# Fitting a minibinder to a bacterial methyltransferase family protein

How can a small helical protein grip a surface that is oily in one place and charged just beside it? That was the problem posed by this site on a bacterial methyltransferase family protein, where a helix and neighbouring strands presented hydrophobic side chains, exposed backbone and a polar rim. Burying the oily part is favourable, but covering polar groups costs them their water.

The target: MTNSTLNFEHSAQYWDDRYRLQGNSGAGSYGCLADFKAETINRFVDEKNIQSVIEFGCGDGNQLSLSRYPRYTGFDVSEYALQRCINRFASDPTKDFYHVNKWDRQQADLTLSLDVLYHLIEESVFEKYMETLFAAAKKFVIIYSSNDEQLNHLLSGHVKHVRHRKFTDWIISNMADKWGFHDLIPNQYPFDIHDQINTSFADFYIFHRME

The starting binder, 94 residues long: MREARREVLERIRRALRFLARRSPFPSEVDRFFEELREASASGRPESIIEIAERLIDFLRREADSSDNSFFPLILKSLEYALSKFERARRRARR

This is the structural model for those sequences.
């Protein structure tokens, strides 16, 4: 079951509980980290004349509030996060939000995965998420994530909702017949264990669809 | 044909920017950048295609002997752009 196998049983329960208890999407969706992501993606959307965007993992909507998309659809596993987004953007007809189980092969020019991959603990959840992310994209995929499994050792194994992977290996093995490398954009705030709020281990990885 | 050639040029630039940031081949990358500058200065657009072919050959050699996971994806993007140029060139000859 393609859409229902975006099942985030343990991962999804963690995030749904976090939003239910009035938590947020985390430091990466606020401050300078959010500003950098928005500036970079907004520039890409303008330069490539992107007309439609789908995001898998839209969170509480703070990152999205900084964005300029002609048309946007956000998918998430948390009903609480979705309700926050629906409320926040209630007067904006360019934005829609759905639970991931409502994805039924809709496509957009660009799909986004921003700070999501290292939260997909279960291997089957990760693989289904990646398949969906690329299947929903007509032209480009943007991933903002770590790409180094050694970070699991450096950042302590006590963070149960985080698992770093070298996700590009998966892309090479599964998507290289139709997808190519477009760009890598290093983040402006390289990770510093002593300032985890204002720094990140993620970079932008951009892939283009080959016809 | 001009559009297809511009795409090849753009893929060369993106590949070289990545290689400059992430590869252990600074001398080779610098040489490719210099060739690209010379091709632009000379106004000989066929030089862009020759640079792409040499860059493809370089990436093929190093993809097999390197743990650089991006080389196969970069190679596919360059090959795709070059094949589009070749198809456009064949149509223009008719």
């Amino acid at each position: 079951m393609t859409n229902s196998t975006l099942n985030f049983e343990h991962s999804a329960q963690y995030w749904d509980d976090r939003y239910r208890l009035q938590g947020n999407s985390g430091a990466g969706s606020y401050g300078c980290l959010a500003d950098f992501k928005a500036e970079t993606i907004n520039r890409f959307v303008d330069e490539k004349n992107i007309q439609s965007v789908i995001e898998f993992g839209c969170g509480d909507g703070n990152q999205l509030s900084l964005s300029r998309y002609p048309r946007y659809t956000g998918f998430d596993v948390s009903e609480y996060a979705l309700q926050r987004c629906i409320n926040r953007f209630a007067s904006d007809p360019t934005k829609d939000f759905y639970h991931v189980n409502k994805w039924d092969r809709q496509q957009a020019d660009l799909t986004l995965s921003l700070d999501v991959l290292y939260h997909l603990i279960e291997e089957s959840v990760f693989e289904k998420y990646m398949e969906t992310l690329f299947a929903a994209a007509k032209k480009f995929v943007i991933i903002y994530s770590s790409n180094d499994e050694q970070l699991n050792h450096l950042l302590s194994g006590h963070v149960k909702h985080v698992r770093h992977r070298k996700f590009t290996d998966w892309i090479i093995s599964n998507m290289a017949d139709k997808w190519g490398f477009h760009d890598l954009i290093p983040n402006q705030y390289p990770f510093d264990i002593h300032d985890q709020i204002n720094t990140s281990f993620a970079d932008f990885y951009i892939f283009h669809r080959m016809e | 044909m001009r559009e297809a050639r511009r795409e090849v040029l753009e893929r060369i630039r993106r590949a070289l920017r990545f290689l400059a940031r992430r590869s252990p081949f600074p001398s080779e990358v610098d040489r490719f950048f210099e060739e690209l500058r010379e091709a632009s200065a000379s106004g000989r657009p066929e030089s862009i295609i020759e640079i792409a072919e040499r860059l493809i050959d370089f990436l093929r050699r190093e993809a097999d002997s390197s743990d650089n996971s991006f080389f196969p994806l970069i190679l596919k993007s360059l090959e795709y752009a070059l094949s589009k140029f070749e198809r456009a060139r064949r149509r223009a000859r008719r």

All structures and effects here were computed, and none was confirmed by experiment.

Binder helix 4 lay across the target's I172, F181 and F207, while helix 1 met the strand carrying H182, D183 and L184. Each mutant was built on the best design so far, called the reference. Substitutions always refer to the binder.

## E to A at position 35, F to M at position 70

Against the starting design, this pair was predicted to bind more strongly, and it became the reference. Position 35, in helix 2, made no lasting target contact either way. In helix 4, M70 kept the phenylalanine's contacts with target T168, F181 and Y205 but lost F207, while binder S69 gained a hydrogen bond to target D169. Flexible methionine may have fitted better, though neither substitution was tested alone.

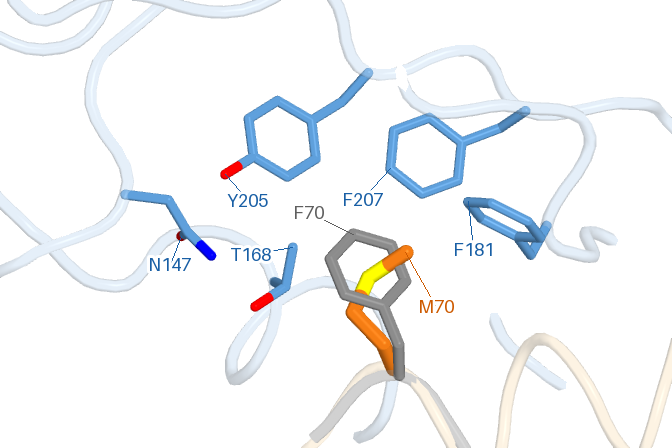
F to M at position 70 near target T168, F181, Y205 and F207, with the old side chain gray, the new one orange and target residues blue. Only one of the repeated predictions is pictured each time, with dashes for its possible hydrogen bonds; the description keeps to bonds found in a majority of the models.

## R to K at position 11, R to A at position 21

With these helix 1 substitutions, predicted affinity decreased, and the reference stood. R11 had hydrogen-bonded to target H182 and H208; lysine kept H208 but traded H182 for the F181 backbone. A21 gave up the arginine's bond to the target's L184 backbone and its contact with P186. Either change could have been responsible.

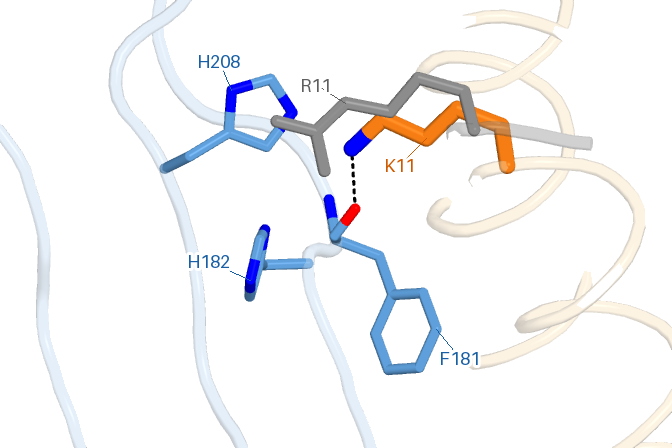
R to K at position 11, beside target F181, H182 and H208.

## R to Q at position 11, Y to R at position 80

Incorporating these was predicted to reduce affinity sharply, so neither was kept. Q11 retained only a hydrogen bond to target H208. In helix 4, Y80 had rested against target M210 and E211, bonding to the latter's backbone; arginine still touched M210 but bonded to the D177 backbone instead. Binder R14 also lost its salt bridge to target D183.

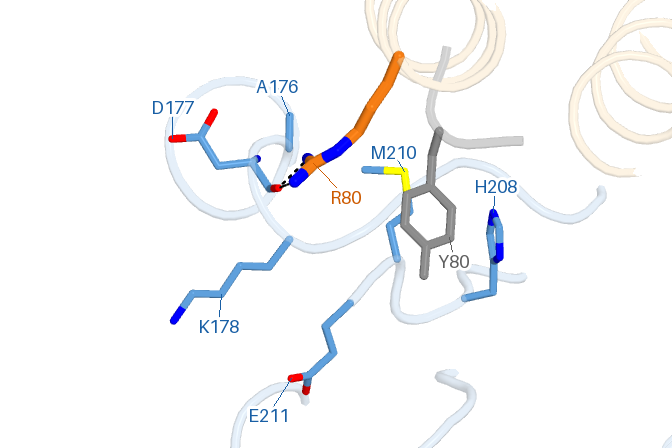
Y to R at position 80, with target D177, M210 and E211.

## R to L at position 11, R to F at position 21

Compared with the reference, modelled binding was about equivalent, and the pair was set aside. L11 leaned on target F181 in place of bonding to the histidines, and F21 kept target P186 without the L184 backbone bond. Binder R14 made new hydrogen bonds to target H182, which perhaps compensated.

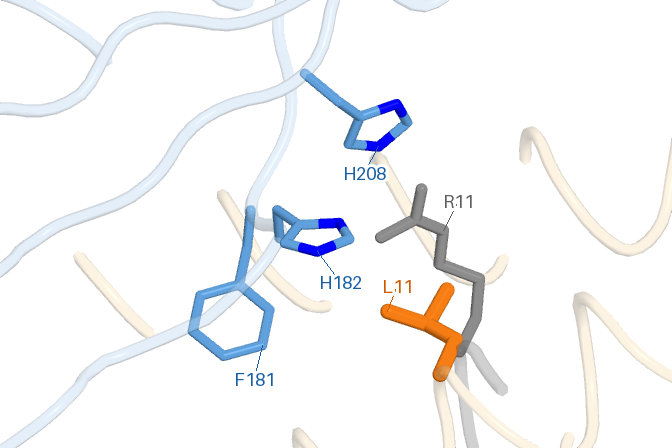
R to L at position 11, near target F181, H182 and H208.

## L to F at position 73

This mutant's predicted affinity fell far below that of the reference, which was retained. In helix 4, L73 had nestled among target I171, I172, A176, F181 and F207. Phenylalanine added W179 and G180, but the backbone-to-backbone hydrogen bond with F181 disappeared. The larger ring may have disturbed the seating of the helix.

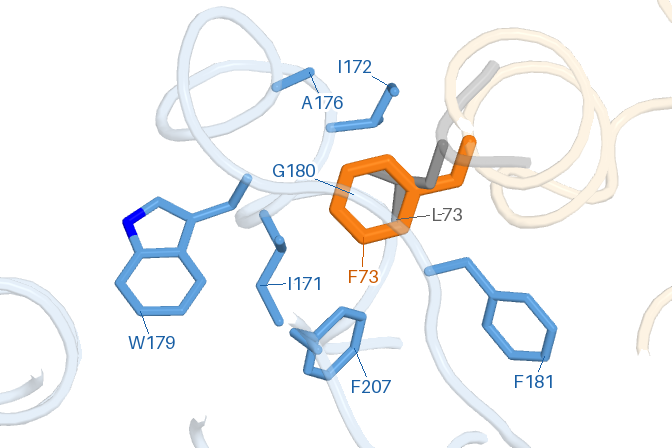
L to F at position 73, among target I171, I172, A176, W179, G180, F181 and F207.

## R to Q at position 22, D to I at position 67

Introducing these was expected to leave affinity essentially unchanged, and the reference stayed. In helix 1, R22 had touched target L184 and formed a salt bridge with D203; loop residue D67 had a backbone hydrogen bond with target K166. Neither replacement held a steady contact, suggesting that these interactions contributed little.

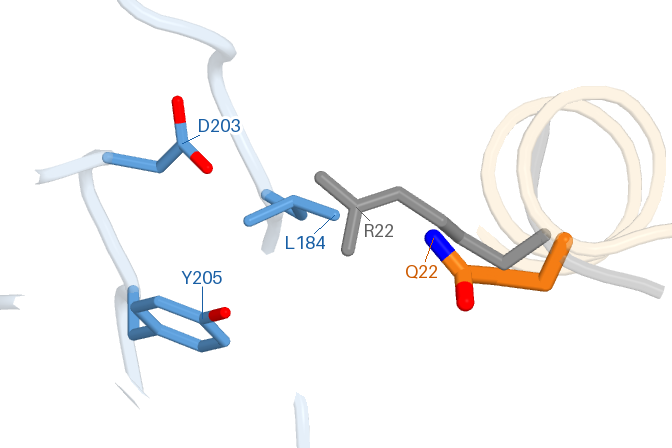
R to Q at position 22, near target L184, D203 and Y205.

## R to Y at positions 11 and 14

Relative to the reference, the double tyrosine mutant was far weaker in prediction and was dropped. Y11 bonded to target H182 but only touched H208. Y14, also in helix 1, lay against target H182 and D183 without the arginine's salt bridge. Two rigid rings may have suited this polar patch poorly.

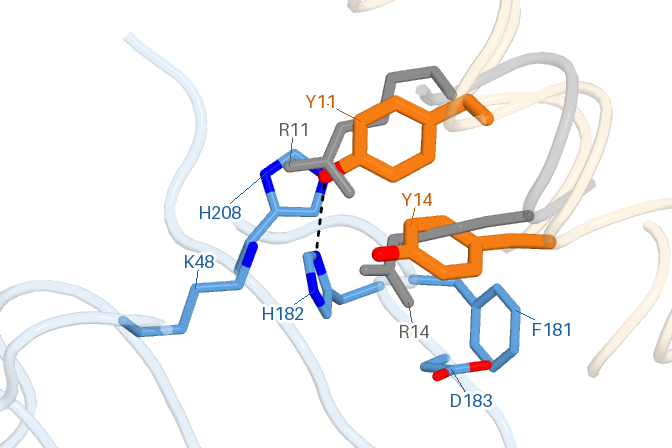
R to Y at positions 11 and 14, with target K48, H182, D183 and H208.

## E to D at position 10

With this substitution in helix 1, computed affinity increased, giving a new reference. E10 had formed a salt bridge with target K48, whereas the shorter aspartate had no steady partner. Binder R14 gained a hydrogen bond to target H182, but the contacts did not clearly explain the improvement.

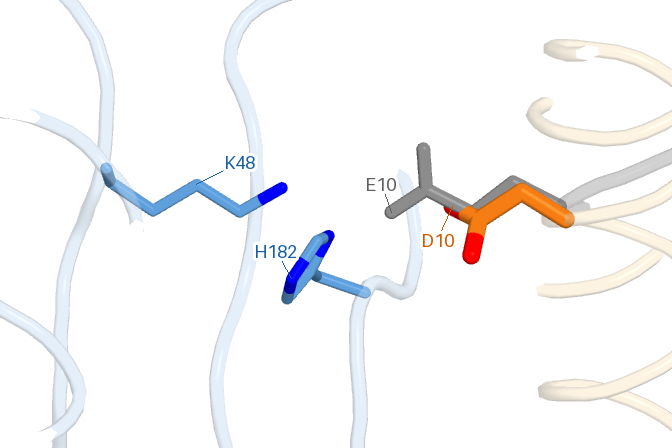
E to D at position 10, near target K48 and H182.

## I to P at position 74

Incorporating proline was predicted to reduce affinity severely, and it was discarded. I74 had rested on target F181, but the mutant could not be placed reliably on the target. Proline lacks the backbone NH that a helix uses for hydrogen bonding, so it probably distorted helix 4.

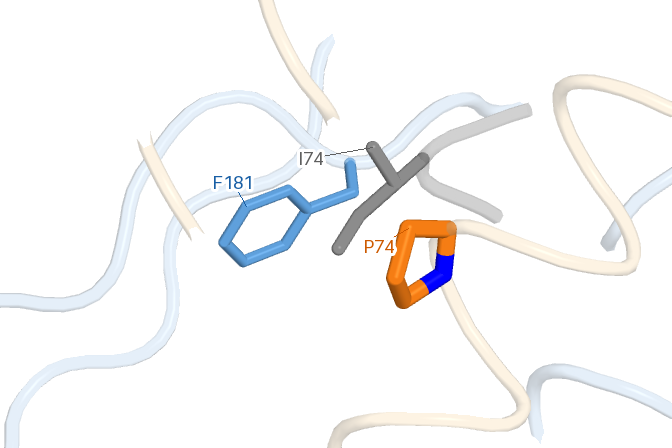
I to P at position 74, with target F181.

## I to L at position 74

Set against the reference, leucine was predicted to be weaker, so isoleucine stayed. Both touched target F181, leaving the contacts uninformative. Since these residues are isomers, side-chain shape probably mattered.

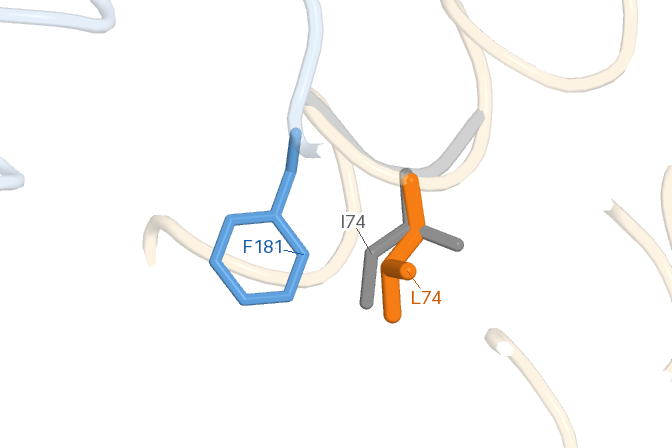
I to L at position 74, beside target F181.

## S to R at position 69, L to F at position 73

This mutant showed a large decrease in modelled affinity and was not kept. S69, in helix 4, had hydrogen-bonded to target T168 and D169; arginine merely touched D169 and I172. F73 again reached target W179 and forfeited the backbone bond with F181, echoing its earlier behaviour.

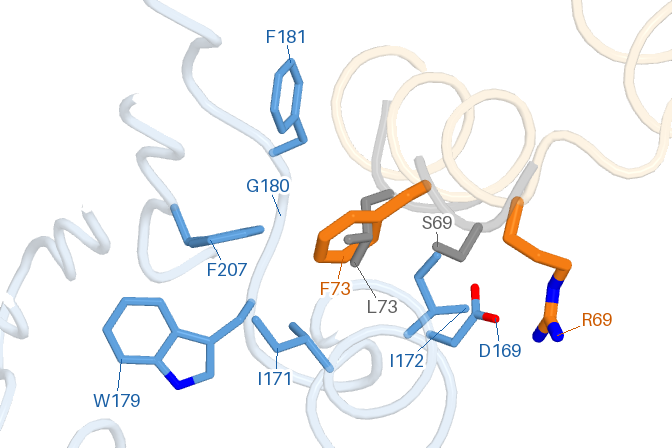
S to R at position 69 and L to F at position 73, with target D169, I172, W179 and F181.

## F to Y at position 18, S to R at position 69

Making these substitutions was expected to have little effect on affinity, and the reference remained. In helix 1, Y18 preserved the phenylalanine's contacts with target F181 and L184. R69 replaced the serine's hydrogen bonds with a salt bridge to target D169, but approached the positive K166, possibly cancelling the benefit. Its tolerance here pointed towards F73 as the preceding mutant's problem.

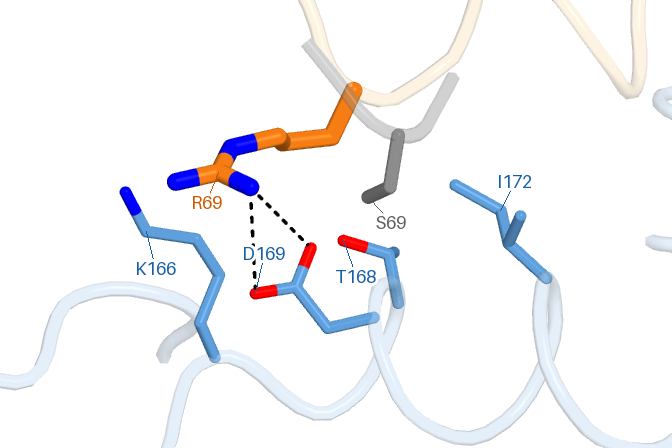
S to R at position 69, near target K166, T168, D169 and I172.

## R to G at position 14, R to H at position 17

Versus the reference, this helix 1 pair was predicted to be stronger, and both were carried forward. R14 had engaged target H182 and D183 but sat close to the like-charged K48; glycine only grazed the strand. H17 exchanged the arginine's salt bridge to target D183 for a hydrogen bond and close contact, while binder D10 now paired with K48. Relief of repulsion or crowding was plausible, though the substitutions were never separated.

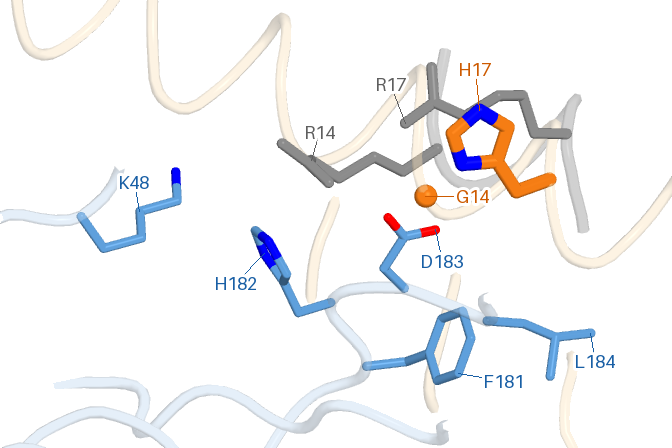
R to G at position 14 and R to H at position 17, with target K48, H182, D183 and L184.

## D to E at position 10, I to F at position 74

In this mutant, predicted affinity dropped steeply, and neither substitution was retained. E10 kept the salt bridge to target K48 and added contact with H182. F74 still touched target F181, but binder F18 lost its hold on that ring, perhaps through crowding. Position 74 was suspect, although glutamate had also been the poorer choice at 10.

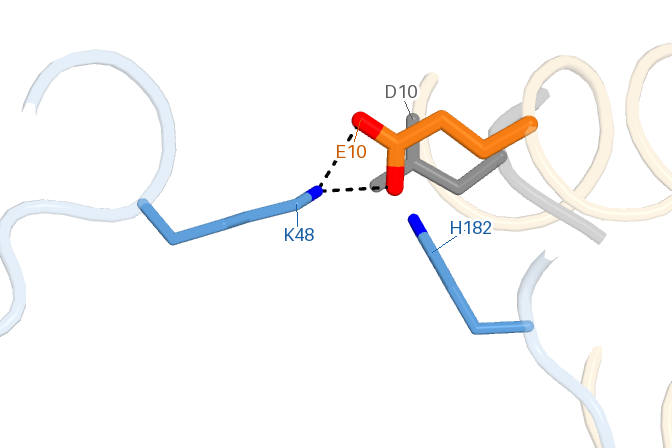
D to E at position 10, near target K48 and H182.

## L to F at position 73

Incorporating phenylalanine now was predicted to boost affinity, and the mutant became the reference. With G14 and H17 present, L73 had already lost target I171, I172 and the F181 backbone bond. The ring recovered I172 and added W179 while keeping A176, G180, F181 and F207. Apparently, bulk that had disrupted the earlier arrangement could fill a looser one.

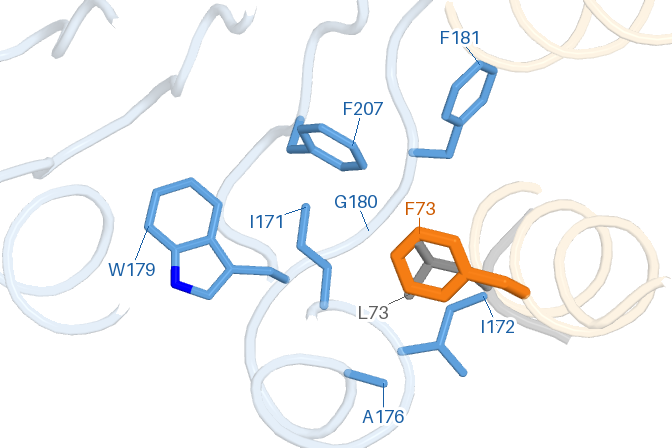
L to F at position 73, among target I172, A176, W179, G180, F181 and F207.

## R to L at position 11

Compared with the reference, leucine was computed to bind more weakly, so arginine stayed. R11 had hydrogen-bonded to target H182 and the F181 backbone and touched H208; leucine offered only nonpolar contact with F181 and H182. Its earlier tolerance, alongside F21, may have depended on binder R14, which was no longer there to bond with H182.

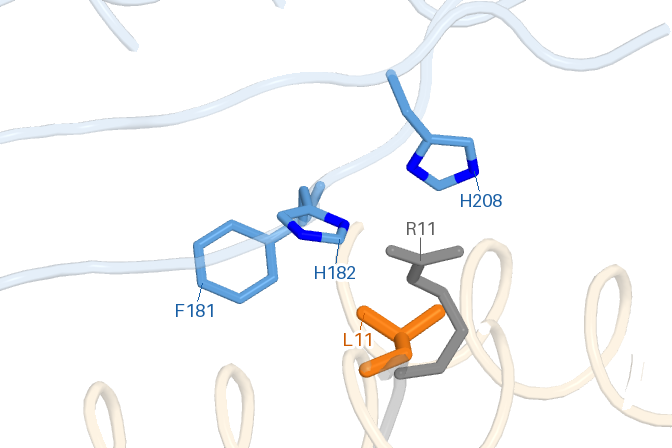
R to L at position 11, beside target F181, H182 and H208.

## What the predictions favored

The best design carried D10, G14, H17, A35, M70 and F73. It was predicted to bind far better than the start, with a confidently modelled interface.

Its sequence: MREARREVLDRIRGALHFLARRSPFPSEVDRFFEALREASASGRPESIIEIAERLIDFLRREADSSDNSMFPFILKSLEYALSKFERARRRARR

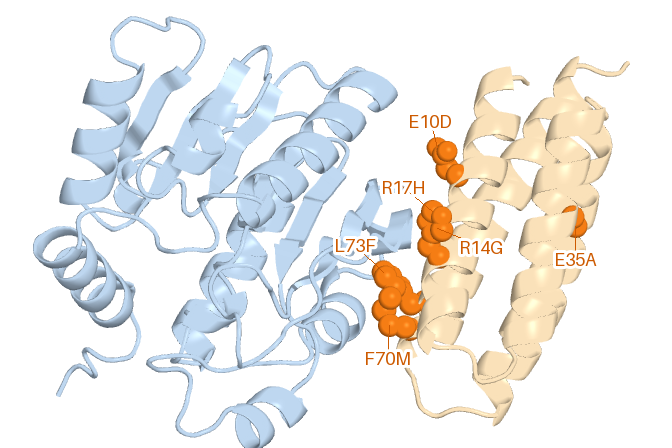
The final complex, with the target pale blue, the binder pale orange and side chains that differ from the start as orange spheres.

The predictions favored a hydrophobic centre around target F181, supplied by binder F18, M70, F73 and I74. Position 74 preferred isoleucine to leucine and fared badly with proline. Phenylalanine at 73 helped only after positions 14 and 17 had changed, so added bulk depended on its surroundings.

Around that centre, they favored arginine at 11 for target H182 and the F181 backbone, a short acid at 10 facing K48, and glycine at 14 together with histidine at 17 beside D183. Binder S69, K76 and S77 supplied further hydrogen bonds, and Y80 covered target M210, while the contacts of positions 22 and 67 appeared dispensable. The choices to avoid were proline within helix 4, paired tyrosines at 11 and 14, and probably a positive charge close to target K48.